Researcher: The target is the chaperone modulatory protein CbpM from Maricaulis: MSENLTANEIIDAVAALTAERLTTYIEIGIIMPIQGEAGPLFAPVDCARLQLICELEQSHELADEALEMVMSLVDQLHSARADLQALGAAVDAQPVAVREQVLAAWRARRGG

The starting design is a 64-residue minibinder: MPELTLEEFRALLYELARDSGISPSWVEQVMRNPEKARQLIRKIQDFIENNPEAARYRRYWRRR

The two are predicted to dock like this:
């Protein structure tokens, strides 16, 4: 489903999630709710993020500071991957000569 | 996305803590059990692969 959820709805939808933990995740900035007319709303992406956050916290016993840092890393890796995929698609759209020049330059920067 | 090795993941966590000005003491707690650390890496990579719409979720360091 792609519809936004209220706080109560997302707490019910995500196993192990409590109102107290959700409040903490918002306070430390790893969940960023949408401001709705009657209170905060959560997008489907928030549901997926909360599932990951709860699994990491329970399975790996991460304290709040570590959880925040790990989710920061997740977001940076995710953004970098998306940027690389977009760049790769742009390079793949070029003539072979241009593509080969770009690849050769990239390999030289990596030392290989 | 290439899979991260344990050493690459550890290095990223240390760099993240240093860049954020936060003590890196928690990094060794995360890395203490190699099998759990590998599971953590897999969970992160699976999330990234399965949720492409989340690539721009937050501005990582602005609200600390």
């Amino acid at each position: 489903m792609s519809e936004n959820l209220t706080a109560n709805e997302i707490i019910d939808a995500v196993a192990a999630l409590t109102a107290e933990r959700l409040t903490t995740y918002i306070e430390i900035g790893i969940i960023m709710p949408i401001q709705g007319e009657a209170g905060p709303l959560f997008a489907p992406v928030d549901c997926a993020r909360l599932q990951l956050i709860c699994e990491l916290e329970q399975s790996h016993e991460l304290a709040d500071e570590a959880l925040e840092m790990v989710m920061s890393l997740v977001d940076q890796l995710h953004s970098a991957r998306a940027d690389l995929q977009a760049l790769g698609a742009a390079v793949d759209a070029q003539p072979v000569a241009v593509r080969e020049q770009v690849l050769a330059a990239w390999r030289a920067r990596r030392g290989g | 996305m290439p899979e991260l090795t344990l050493e690459e993941f550890r290095a990223l966590l240390y760099e993240l803590a240093r860049d954020s000005g936060i003590s890196p003491s928690w990094v060794e707690q995360v890395m203490r059990n190699p099998e759990k650390a590998r599971q953590l890496i897999r969970k992160i990579q699976d999330f990234i692969e399965n949720n492409p719409e989340a690539a721009r979720y937050r501005r990582y360091w602005r609200r600390r």

Where do they meet?

Modeller: The binder's four helices contact a mostly helical site. The target offers a nonpolar stretch through Met69, Val70, Leu73, Val74 and Leu77, with polar residues such as His78, Ser79 and Asp83 nearby. All the structures here are computational predictions, and the outcomes are calculated from their interfaces, not measured.

Researcher: What does Trp26Val do in the binder's second helix?

Modeller: It brings a large predicted gain, and this mutant becomes the working design. Tryptophan lies against target Ala66 and Met69; valine keeps both and adds Glu65. Binder Leu13 and Val27 also reach target Met69, although binder Arg64 loses its salt bridge to target Glu68. The compact side chain may let the surrounding helices settle closer.

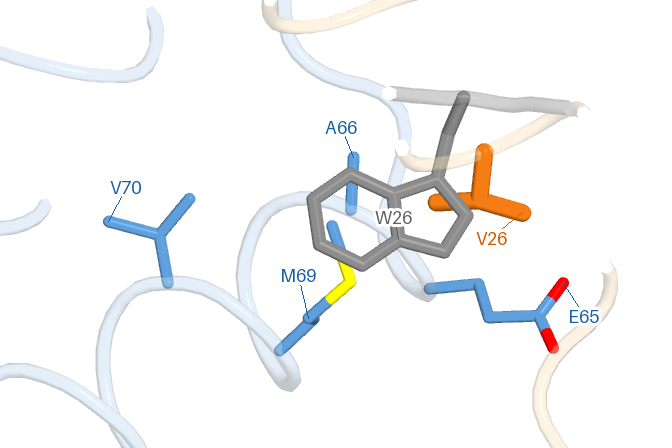
Trp26Val, with the old side chain gray, the new one orange, and target Glu65, Ala66, Met69 and Val70 blue. Only one of the repeated predictions is pictured each time, with dashes for its possible hydrogen bonds; the text counts only contacts that most of the models share.

Researcher: And Val26Lys at the same position?

Modeller: That is predicted to weaken binding. Lysine only grazes target Glu65 and Met69 and gives up Ala66. Its charge could complement the glutamate, but no salt bridge appears, so valine's nonpolar fit seems more useful.

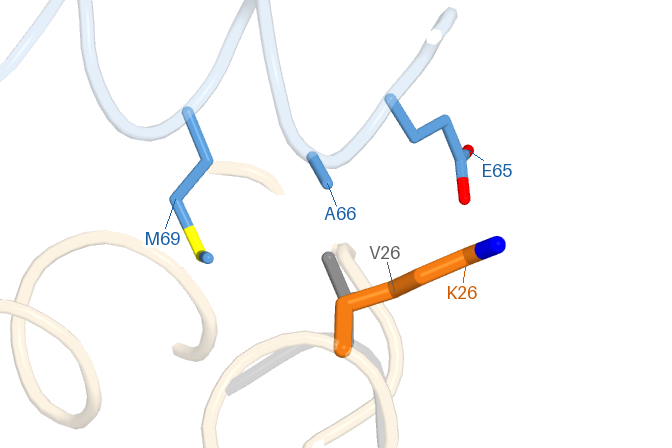
Val26Lys beside target Glu65, Ala66 and Met69.

Researcher: What about Ser23Ala, in the preceding loop?

Modeller: Predicted binding is essentially unchanged, and serine stays. Either residue merely brushes target Glu65, suggesting that the hydroxyl contributes little.

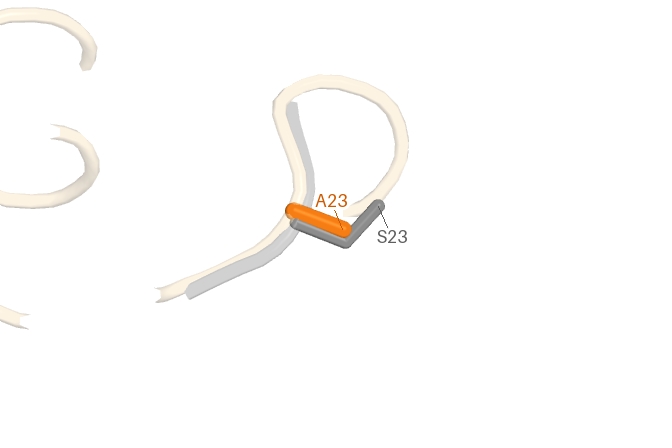
Ser23Ala, with no target residue near enough to be drawn.

Researcher: How does Ile48Val fare in the third helix?

Modeller: It gives a large predicted loss. Valine still touches target Leu77 and His78 and adds Arg81, but the backbone hydrogen bond to His78 disappears. Binder Leu13 and Leu16 lose contacts too, so removing a single carbon may shift how the whole binder sits.

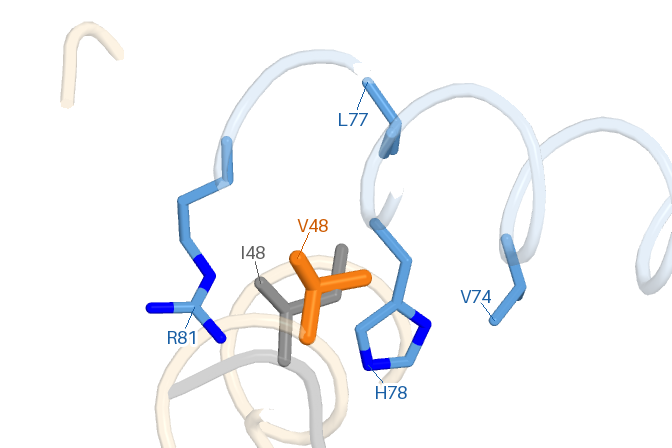
Ile48Val among target Val74, Leu77, His78 and Arg81.

Researcher: And Ala55Leu in the fourth helix?

Modeller: Binding is predicted to weaken. Leucine keeps alanine's contact with target His78 and reaches Ala82, while binder Tyr57 loses target Val45. The extra bulk may displace this helix enough to outweigh the added contact.

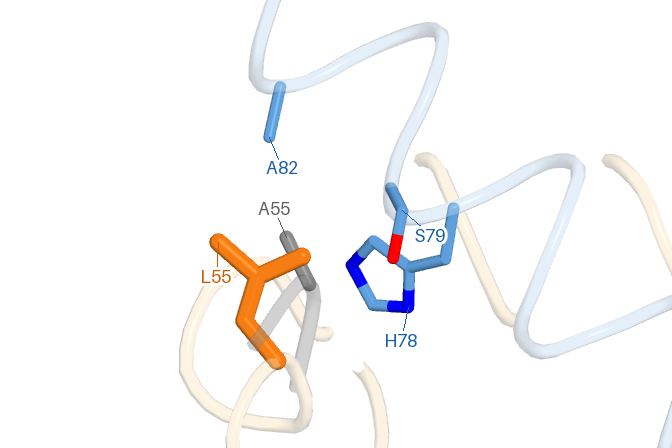
Ala55Leu with target His78, Ser79 and Ala82.

Researcher: What happens with Val30Ala, back in the second helix?

Modeller: The predicted loss is large. Valine rests against target Val70, whereas alanine only skims Leu62 and Met69. Binder Leu40 also loses target Val70, and the backbone hydrogen bond between binder Ile48 and target His78 goes. Alanine is probably too short to cover this nonpolar patch.

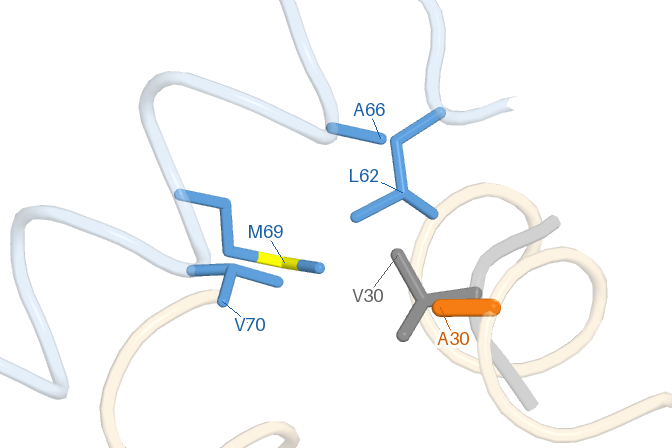
Val30Ala near target Leu62, Ala66, Met69 and Val70.

Researcher: What about Asn51Ile, in the loop before the fourth helix?

Modeller: This replacement is a predicted loss. Isoleucine retains the backbone hydrogen bond to target His78 and adds contact with Ala48. However, binder Glu49 loses its salt bridge to target Arg81, which may cost more than the new packing returns.

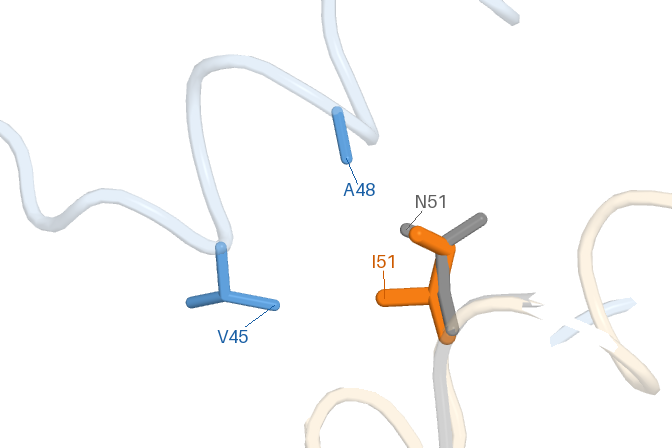
Asn51Ile beside target Val45 and Ala48.

Researcher: And Trp61Phe, near the binder's end?

Modeller: It is predicted to weaken binding. Tryptophan has only a glancing contact with target Gln76, and phenylalanine has no lasting one. That hardly explains the result. Changes elsewhere may matter more, including the loss of binder Ile48's backbone hydrogen bond to target His78.

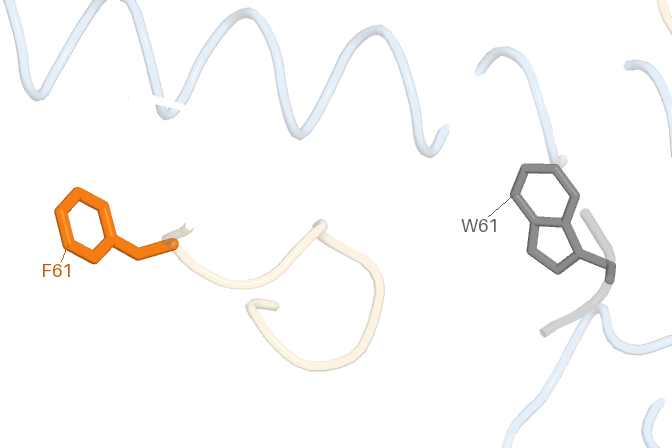
Trp61Phe, with the old binder overlaid on the new pose and no target residue close enough to be drawn.

Researcher: What does Leu16Phe do in the first helix?

Modeller: The result is a predicted loss. Leucine spans target Met69, Ser72 and Leu73. Phenylalanine keeps Leu73 but trades the others for Gln76, suggesting that a flat, rigid ring follows this surface less well than a branched chain.

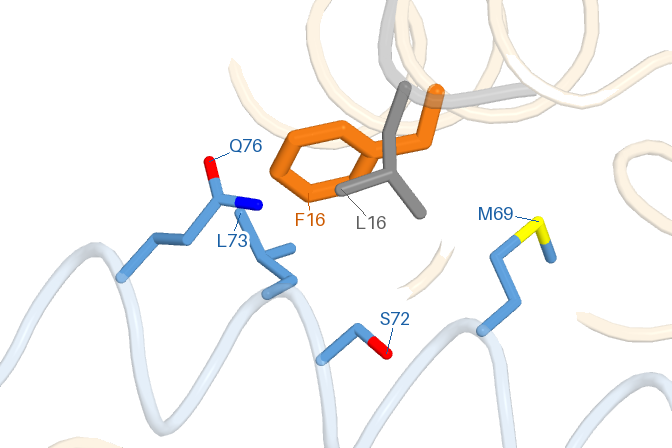
Leu16Phe with target Met69, Ser72, Leu73 and Gln76.

Researcher: How does Asn51His compare with the working design?

Modeller: It is predicted to strengthen binding, and it joins Val26 in the working design. Histidine keeps the backbone hydrogen bond to target His78 and adds contact with Ala48, while binder Phe47 gains contact with target His78. Isoleucine also reaches Ala48, so that contact alone cannot explain the gain. The polar ring may fit there without disturbing the salt bridge from binder Glu49 to target Arg81.

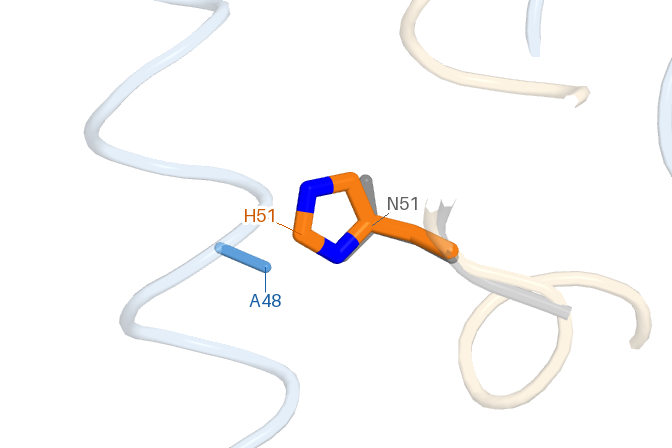
Asn51His next to target Ala48.

Researcher: From there, what about Arg56Val in the fourth helix?

Modeller: That mutant shows a predicted loss. Arginine makes a hydrogen bond to target Ser79 and a salt bridge with Asp83. Valine, short and uncharged, can replace neither and makes no consistent contact with the target.

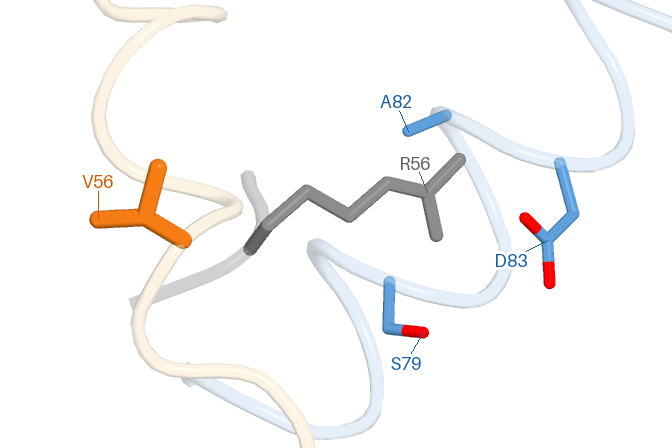
Arg56Val with target Ser79, Ala82 and Asp83.

Researcher: And Ile48Leu, which keeps the size but moves the branch?

Modeller: Binding is predicted to weaken greatly. Leucine still meets target Leu77 and His78, but the backbone hydrogen bond switches from His78 to Arg81. Binder Arg56 also loses its links to target Ser79 and Asp83. Together with the valine result, this suggests that both isoleucine's length and its shape matter.

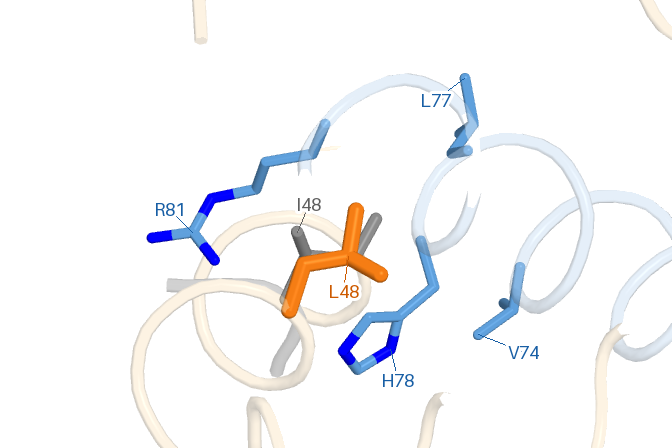
Ile48Leu among target Val74, Leu77, His78 and Arg81.

Researcher: What does Ala54Gly do?

Modeller: It produces a predicted loss. Both residues make only light contact with target Val45 and His78, so the local contacts do not explain it. Glycine's flexibility might loosen the fourth helix; farther away, binder Lys36 and Leu40 lose packing against target His60.

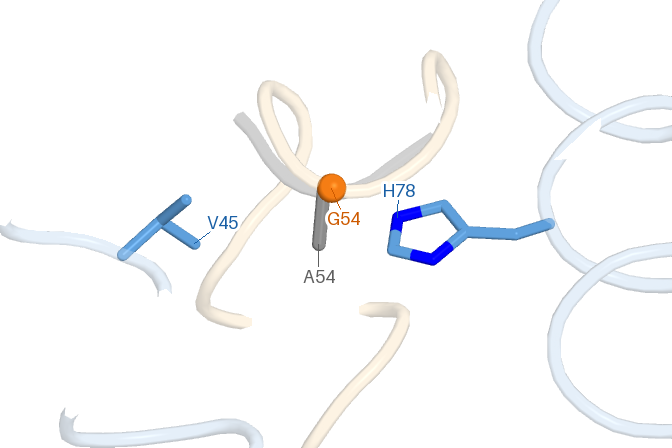
Ala54Gly near target Val45 and His78.

Researcher: How does Ala55Leu fare now that the binder carries His51?

Modeller: Here it is a large predicted loss. Alanine touches target His78, and its backbone hydrogen-bonds to that of target Ser79. Leucine contacts His78, Ser79 and Ala82 but loses that bond. Binder Phe47's contact and Ile48's hydrogen bond with target His78 also vanish, again consistent with crowding.

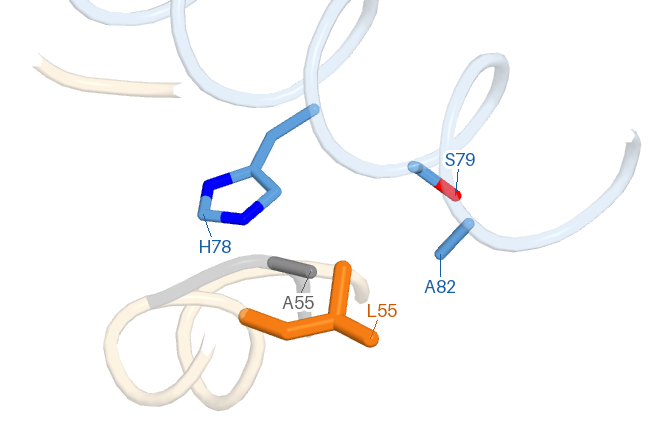
Ala55Leu beside target His78, Ser79 and Ala82.

Researcher: And Ala55Pro?

Modeller: Proline is predicted to weaken binding as well. It holds neither the contact with target His78 nor the bond to Ser79, and binder Arg56 loses its own hydrogen bond to that serine. Proline lacks a backbone amide hydrogen and restricts the chain's shape, either of which could upset this junction.

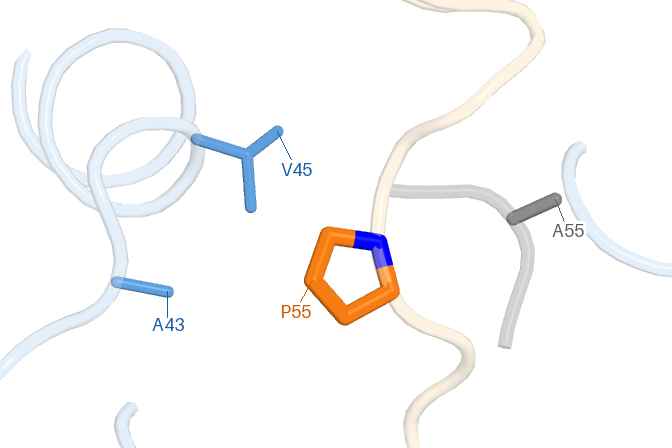
Ala55Pro, with the old binder overlaid on the new pose, near target Ala43 and Val45.

Researcher: What about Phe9Gly in the first helix?

Modeller: A large predicted loss follows. The ring lies against target Leu73, and glycine has no side chain to take its place. Binder Leu16 also loses target Met69, so the replacement may both uncover nonpolar surface and unsettle the helix.

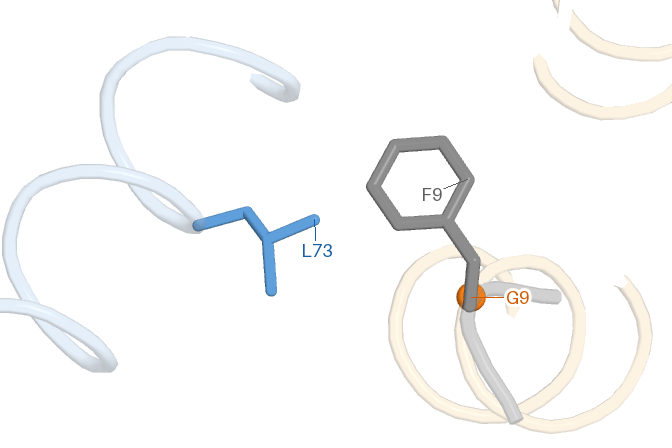
Phe9Gly with target Leu73.

Researcher: Which design comes out best overall?

Modeller: The one carrying Trp26Val and Asn51His, with a large predicted gain over the start: MPELTLEEFRALLYELARDSGISPSVVEQVMRNPEKARQLIRKIQDFIENHPEAARYRRYWRRR

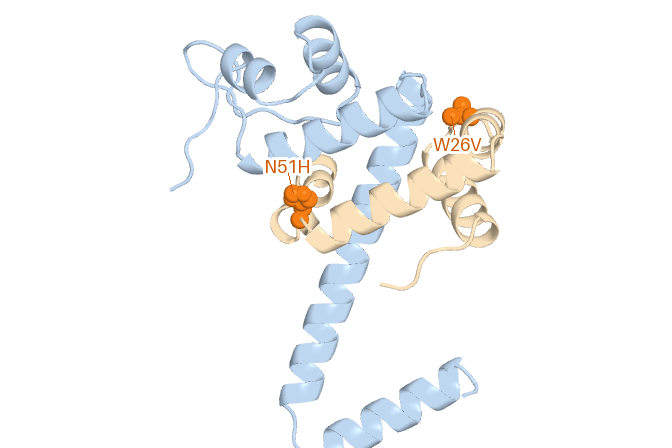
The final complex, with the target pale blue, the binder pale orange, and the side chains from Trp26Val and Asn51His as orange spheres.

Researcher: So what does this target want from a binder?

Modeller: The predictions favor closely fitted nonpolar side chains along the target helix from Ala66 to Leu77. On the binder, that means phenylalanine at 9, leucine at 16, compact valines at 26 and 30, and isoleucine specifically at 48. Binder Phe47 and Tyr57 make broad contacts too, though no replacement tests them.

Around target His78 to Asp83, the predictions favor preserving backbone hydrogen bonds and salt bridges, with binder histidine at 51, a small alanine at 55 and a long, positive arginine at 56. They also prefer keeping binder Ala54 and Trp61, despite their sparse contacts. They disfavor tryptophan or lysine at 26, phenylalanine at 16, isoleucine at 51, bulk or proline at 55, and trimming the side chains at 9, 30 or 48. An added contact is not expected to be enough when it costs the interactions around it.